# Reshaping a nanobody against a bacterial chemoreceptor zinc-binding protein

The starting design is a nanobody that lies across a mostly helical face of its target, a bacterial chemoreceptor zinc-binding domain-containing protein. Its CDR2 loop and framework meet one helix, while CDR3 crosses a second and reaches a loop beyond. All structures and effects here are model predictions, untested by experiment.

Target: MDKVKTLESIQNARRAHEAQMTKIKAAIDGEKVDNPTAVAKTKCAFGQWLYDDENHLRDILGSLFYDNMEVLHARWHSEYLRVFEIFFKDQKKGFLSKILGSSKISEMELDRAKLYYSELQATTQELLKALGSSERRIGALPESKFY

Starting nanobody: DVQLVESGGGLVQAGGSLRLSCAASGFTFSTSYMYWGRQAPGKGREWVSGIAGSRGNTAYASSVKGRFTISRDNAKNTLYLQMNNLKPEDTALYYCVKEGEPDPNPEYAEKIPLYWGQGTQVTVSS

The predicted pose of the binder on its target:
């Protein structure tokens, strides 16, 4: 993967995580939200890129930058699952839930969601910072470091 | 093994105060999401108050907001619930609850595991 595509992947990761946080805020505010980010850290677009050994990303970036991104990304998905279970699990709900009209978020679920969102928001800012650091590191590397 | 041992329940008159404690062991306490739940006679379990992971943000059910305060002491591995201005409606078995850490890469649909203590009884008389 060349330097330009590597930088593009980091920029796409920033946009995707910011977009998902906007969707969660909209869901907290009572809006219907479609197409949430995949729950599994290896199934989102950034995760598919980050964990692909053929990219040699850890060797290119060095362990300090790569591991910092990876730890924060994994934490983000662990925290995101708590939010997903409240707002987005309906995409997997059984037939009976739709018949009974039970898709409405309770006051207690909303209070929990605000707690989870606050934690996820902080992790998102740390992840965005780590993405910025890695972007600057990549920008400083010669093209000869890339495959 | 996760162990959660609640204490501090009892009989109290309406308007009174109690402080519940939960001694925790068998896991990394300081980064765990924890909450207090309760179950009144003949009713389902209710989420009362929670405290988030390492950053310690808190939230409360509307029925207890302004009267109850959740806190934790990471040095003592202890979760607290300060309950003020107690009402007969607060009568319940109170549970300390730990949320498990979800797998950030689940292979299939997976619920966040919950670990419950045995509870401590709070009874508020009129």

Numbering runs sequentially along each chain rather than by an antibody scheme. Each mutant is made from, and compared with, the best design so far, called the parent.

## Mutant 1: His52 and Leu105

Problem: Ala52 in CDR2 rests on the target's Leu115 and Glu119, and Asn105 in CDR3 hydrogen-bonds to its Thr42. What happens with histidine in place of Ala52 and leucine in place of Asn105?

Solution: Predicted affinity decreases. His52 hydrogen-bonds to Glu119 but leaves Leu115, and Leu105 only grazes the target loop. Either loss could be responsible.

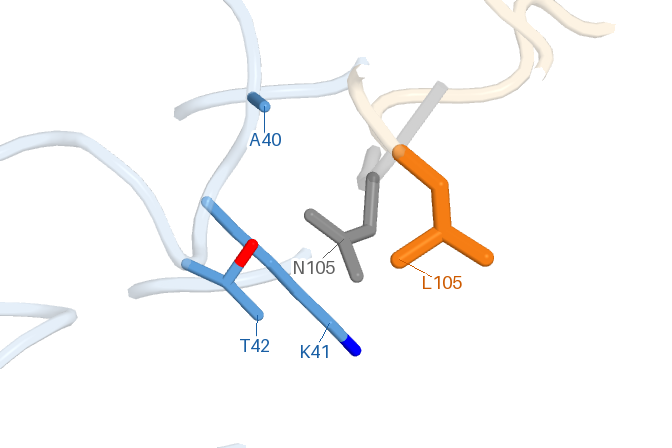
Leucine in place of Asn105 near Ala40, Lys41 and Thr42, with the old side chain gray, the new one orange and target residues blue. Each close-up shows one of several predicted models, with close polar atoms joined by dashes; the text follows the consensus of the predictions, so the two can differ.

## Mutant 2: Val51 and Pro59

Problem: Ile51 skims the target's Leu115, while Ala59 sits against it. How does CDR2 take valine in place of Ile51 and proline in place of Ala59?

Solution: The modelled interaction gets weaker. Pro59 keeps Leu115 and adds the target's Asp111, so contacts don't explain the result. Proline may strain the backbone.

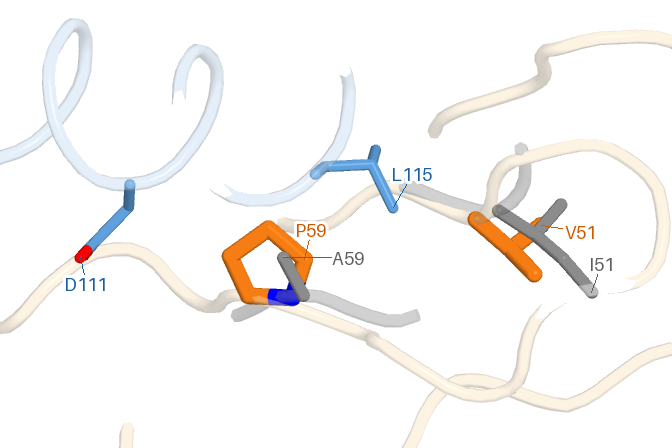
Proline in place of Ala59 and valine in place of Ile51, near target Asp111 and Leu115.

## Mutant 3: Glu52, Leu55 and Asp110

Problem: Arg55 forms salt bridges with the target's Glu119 and Glu126, Ala52 also touches Glu119, and Glu110 is peripheral. What follows from glutamate in place of Ala52, leucine in place of Arg55 and aspartate in place of Glu110?

Solution: Predicted affinity drops sharply, and the nanobody has no reliable placement. Removing a positive charge and adding a negative one beside an acidic patch probably creates repulsion.

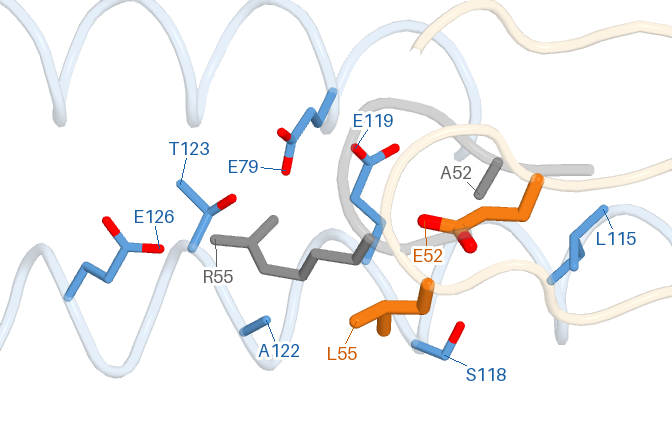
Leucine in place of Arg55 and glutamate in place of Ala52, near target Leu115, Glu119 and Glu126.

## Mutant 4: Lys33, Gly57 and Lys99

Problem: Tyr33 in CDR1 lies against the target's Arg82, Tyr116 and Glu119. Asn57 hydrogen-bonds to its Ser118, and Glu99 pairs with Arg82. What about lysine in place of Tyr33, glycine in place of Asn57 and lysine in place of Glu99?

Solution: The combination is predicted to be strongly deleterious, leaving the binding position uncertain. Two lysines would face Arg82, a likely source of repulsion.

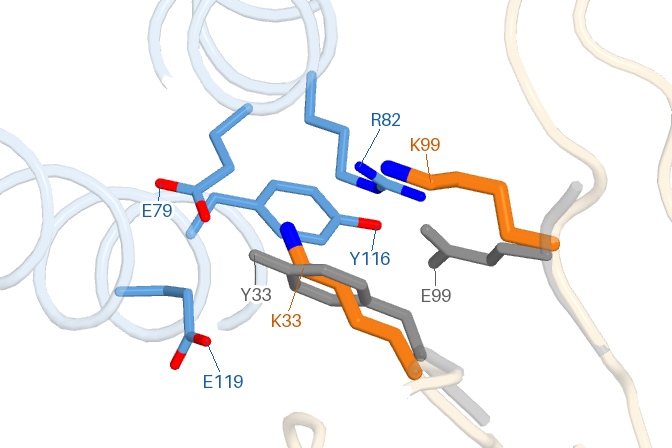
Lysines in place of Tyr33 and Glu99, overlaid on the parent's pose near target Arg82, Tyr116 and Glu119.

## Mutant 5: His54, Lys55 and Trp106

Problem: Ser54 hardly reaches the target's Glu119, Arg55 bridges two glutamates but lies near the target's Arg75, and Pro106 touches its Ala40. What comes of histidine in place of Ser54, lysine in place of Arg55 and tryptophan in place of Pro106?

Solution: The modelled interface improves, and this becomes the parent. His54 packs against and hydrogen-bonds to Arg75. Lys55 keeps the Glu126 salt bridge without crowding Arg75's charge. Trp106 reaches the target's Leu81 and makes a backbone hydrogen bond with Ala40, plausibly using the amide hydrogen that proline lacks.

Nearby, the binder's Glu101 and Glu107 gain salt bridges to the target's Arg82 and Lys43, although Asn105 loses contacts. No single change can claim the credit.

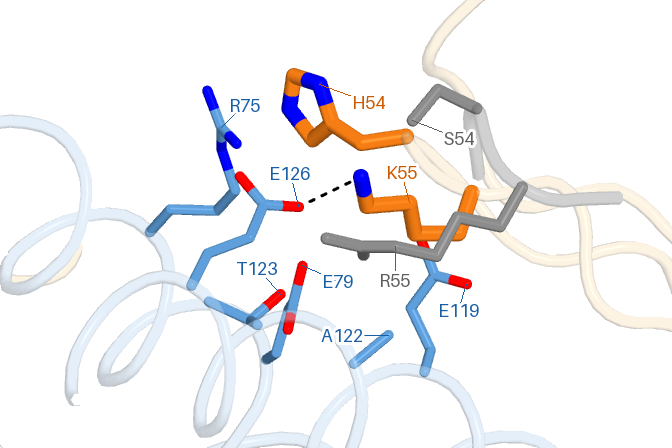
Lysine in place of Arg55 and histidine in place of Ser54, near target Arg75, Glu119 and Glu126.

## Mutant 6: Phe33 and Arg56

Problem: Tyr33 meets the target's Arg82, Tyr116 and Glu119, while Gly56 only brushes Glu119. How does phenylalanine in place of Tyr33 fare with arginine in place of Gly56?

Solution: The pair is predicted to diminish binding. Phe33 keeps the ring's contacts, but Arg56 finds no salt bridge and His54 loses its hydrogen bond to the target's Arg75. The larger side chain may unsettle CDR2, or the missing hydroxyl may matter.

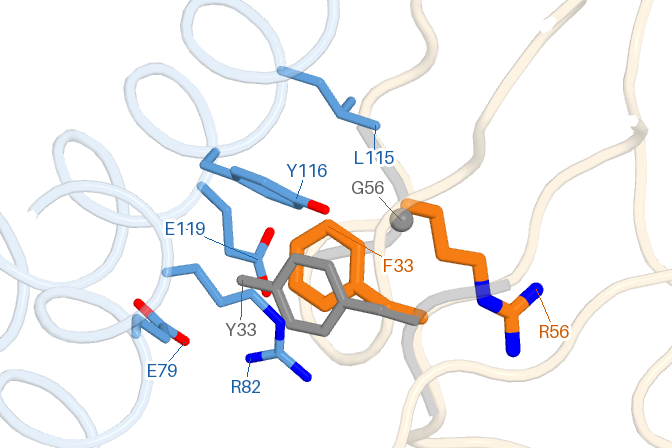
Phenylalanine in place of Tyr33 and arginine in place of Gly56, near target Arg82, Tyr116 and Glu119.

## Mutant 7: Ala56 and Pro110

Problem: Gly56 makes scant contact with the target's Glu119, as does Glu110 with its Leu81 and Glu85. What is the effect of alanine in place of Gly56 and proline in place of Glu110?

Solution: Predicted affinity increases, and both changes join the parent. Ala56 makes a backbone hydrogen bond to Glu119. Pro110 stays peripheral, but neighboring Ala109 now rests on Leu81. Both changes may stiffen their loops, and proline also removes a negative charge near Glu85.

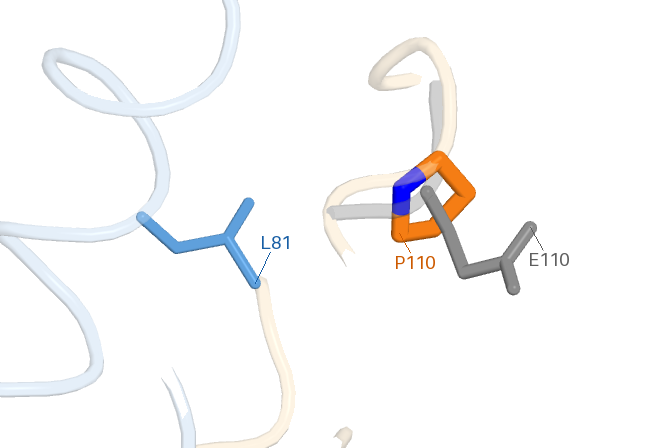
Proline in place of Glu110, near target Leu81.

## Mutant 8: Gly55, Thr106 and Thr108

Problem: Lys55 pairs with the target's Glu126, Trp106 leans on its Leu81, and Tyr108 grazes the edge. What happens with glycine in place of Lys55 and threonine in place of both Trp106 and Tyr108?

Solution: The modelled interface deteriorates. Positions 55 and 106 keep their backbone hydrogen bonds but lose the salt bridge and packing, suggesting that the side chains contribute too.

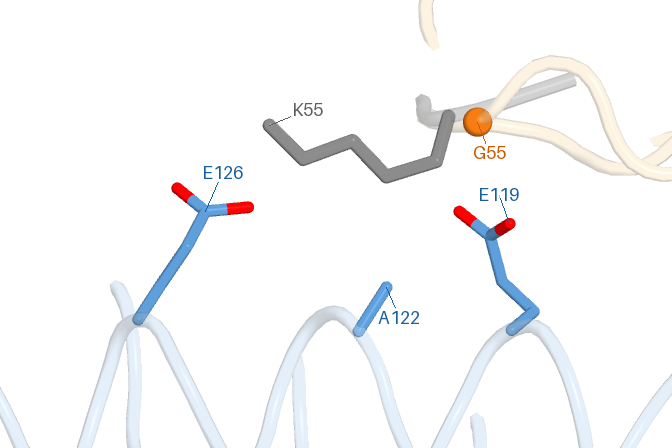
Glycine in place of Lys55, near target Glu119, Ala122 and Glu126.

## Mutant 9: Asp33 and Phe108

Problem: Tyr33 sits against the target's Arg82, Tyr116 and Glu119, and Tyr108 skims its Val39 and Leu81. What about aspartate in place of Tyr33 and phenylalanine in place of Tyr108?

Solution: The modelled interaction gets much weaker, with no dependable pose. Aspartate is the likelier cause, since it removes a central ring and brings negative charge near Glu119.

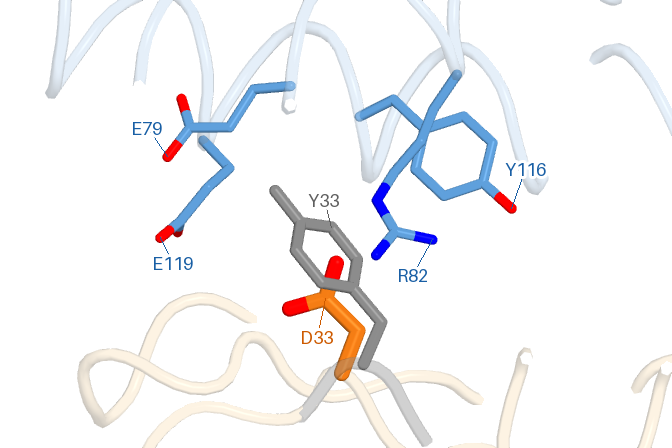
Aspartate in place of Tyr33, overlaid on the parent's pose near target Glu79, Arg82, Tyr116 and Glu119.

## Mutant 10: Trp52, Ser57 and Ser106

Problem: Ala52 touches the target's Leu115 and Glu119, Asn57 now hydrogen-bonds to Glu119, and Trp106 holds its Ala40 and Leu81. What results from tryptophan in place of Ala52 and serine in place of both Asn57 and Trp106?

Solution: Predicted affinity falls steeply. Trp52 reaches the target's Arg82 and Tyr116, apparently intruding on Tyr33, which loses Glu119. Both serines give up their predecessors' hydrogen bonds and packing.

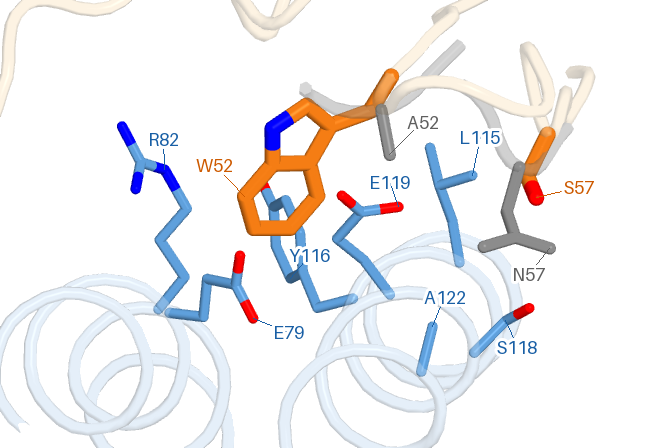
Tryptophan in place of Ala52 and serine in place of Asn57, near target Arg82, Leu115, Tyr116 and Glu119.

## Mutant 11: Leu58 and Ala104

Problem: Thr58 brushes the target's Leu115. Pro104 nestles against its Lys41, Ala74 and Ser78, with a backbone hydrogen bond to Lys41. How do leucine in place of Thr58 and alanine in place of Pro104 compare?

Solution: Together they are predicted to be deleterious. Leu58 adds no contact, and Ala104 loses all of proline's. The ring probably both fills space and shapes CDR3.

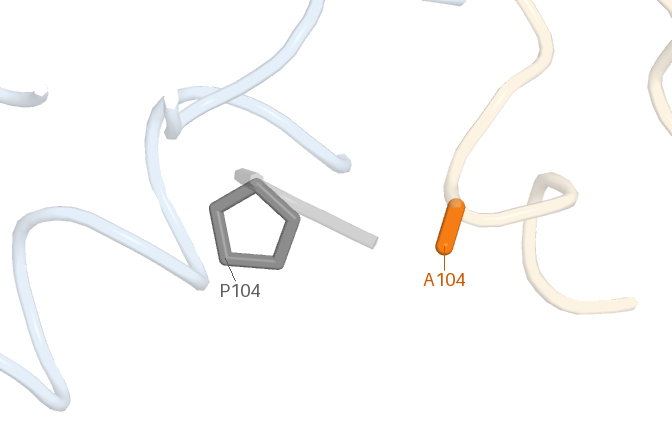
Alanine in place of Pro104, with the parent overlaid on the new pose and no target residue close enough to draw.

## Mutant 12: Trp33, Trp109 and Thr112

Problem: Tyr33 and Ile112 both touch the target's Arg82, and Ala109 meets its Leu81, Phe84 and Glu85. What follows from tryptophan in place of both Tyr33 and Ala109, with threonine in place of Ile112?

Solution: Predicted affinity decreases. Trp33 adds the target's Glu79 and Thr112 hydrogen-bonds to Glu85, but Trp109 loses Phe84 and Thr112 leaves Leu81 and Arg82. The new contacts seem not to repay the lost hydrophobic fit.

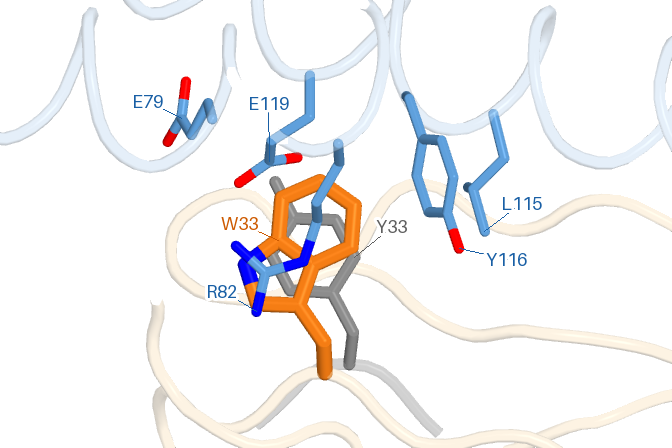
Tryptophan in place of Tyr33, near target Glu79, Arg82, Tyr116 and Glu119.

## Mutant 13: Arg33, Asp54 and Phe112

Problem: Tyr33 touches the target's Arg82 and Glu119, His54 its Arg75 and Glu119, and Ile112 its Leu81 and Arg82. What happens with arginine in place of Tyr33, aspartate in place of His54 and phenylalanine in place of Ile112?

Solution: The modelled interface deteriorates markedly. Arg33 pairs with Glu119 but sits near the like-charged Arg82. Asp54 makes no lasting contact, perhaps repelled by Glu119, and Lys55 loses its salt bridge. Phe112 keeps isoleucine's partners.

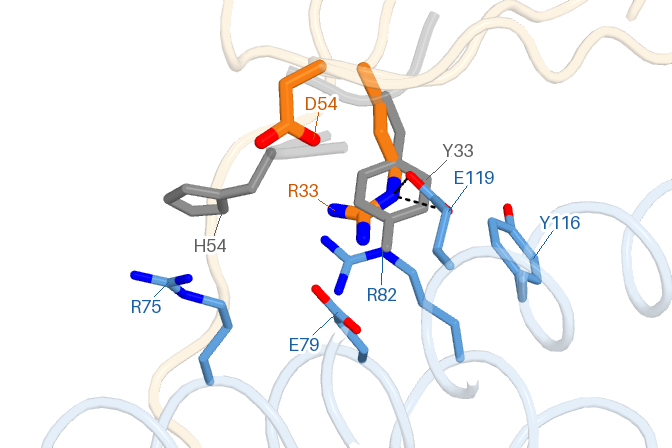
Arginine in place of Tyr33 and aspartate in place of His54, near target Arg75, Arg82 and Glu119.

## Mutant 14: Asp33, Asn50 and Phe108

Problem: Tyr33 rests on the target's Arg82, Tyr116 and Glu119, while Gly50 and Tyr108 make only glancing contacts. What about aspartate in place of Tyr33, asparagine in place of Gly50 and phenylalanine in place of Tyr108?

Solution: This set is predicted to diminish binding greatly, and no trustworthy pose emerges. Mutant 9 behaves similarly without Asn50, so that change's own effect is unclear.

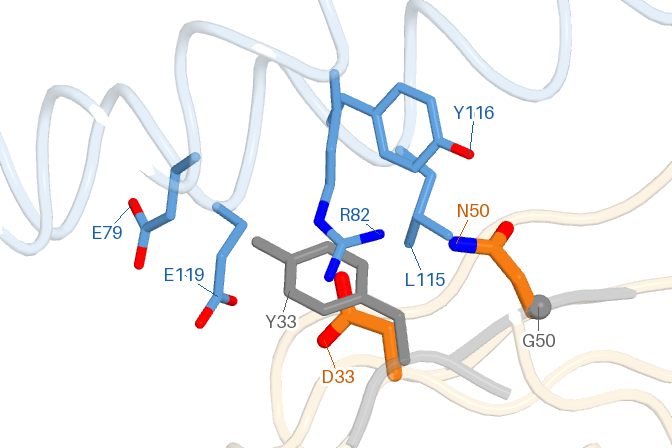
Aspartate in place of Tyr33 and asparagine in place of Gly50, overlaid on the parent's pose near target Arg82, Leu115 and Glu119.

## Mutant 15: Ser33 and Gly109

Problem: Tyr33 covers the target's Arg82, Tyr116 and Glu119, and Ala109 its Leu81, Phe84 and Glu85. How does serine in place of Tyr33 fare with glycine in place of Ala109?

Solution: The modelled interaction gets far weaker, and the pose is unresolved. Neither change adds charge, so lost packing or a looser CDR3 is the likelier reason.

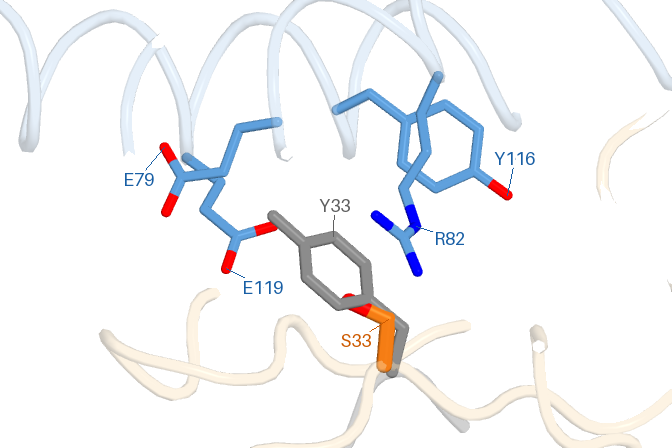
Serine in place of Tyr33, near target Glu79, Arg82, Tyr116 and Glu119.

## What this target wants

The best design is mutant 7, which carries His54, Lys55, Ala56, Trp106 and Pro110. Its interface is confidently modelled, and it is predicted to bind more strongly than the starting design.

Final nanobody: DVQLVESGGGLVQAGGSLRLSCAASGFTFSTSYMYWGRQAPGKGREWVSGIAGHKANTAYASSVKGRFTISRDNAKNTLYLQMNNLKPEDTALYYCVKEGEPDPNWEYAPKIPLYWGQGTQVTVSS

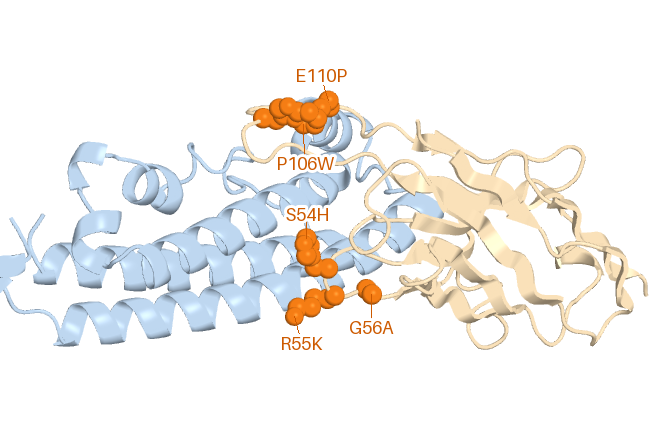
The final complex, with the target pale blue, the nanobody pale orange and the changed side chains as orange spheres.

At the center, the predictions favor Tyr33 against the target's Arg82, Tyr116 and Glu119, with the binder's Glu99 and Glu101 balancing Arg82. Every mutant that replaces Tyr33 scores as a weaker predicted binder, though each also carries other changes.

In CDR2, they favor a small residue at 52, histidine at 54 against the target's Arg75, and lysine at 55 for its Glu126. The backbone from 54 to 57 and the Asn57 side chain supply hydrogen bonds to its Glu119.

In CDR3, they favor proline at 104 and tryptophan at 106, whose backbones bond to the target's Lys41 and Ala40, and glutamate at 107 for its Lys43. Nonpolar Pro102, Trp106, Ala109 and Ile112 surround the target's Leu81, with proline at 110 alongside.

The predictions argue against acidic side chains near the target's Glu119, positive ones near its Arg82, extra bulk at binder position 52, and trimming side chains that already pack well.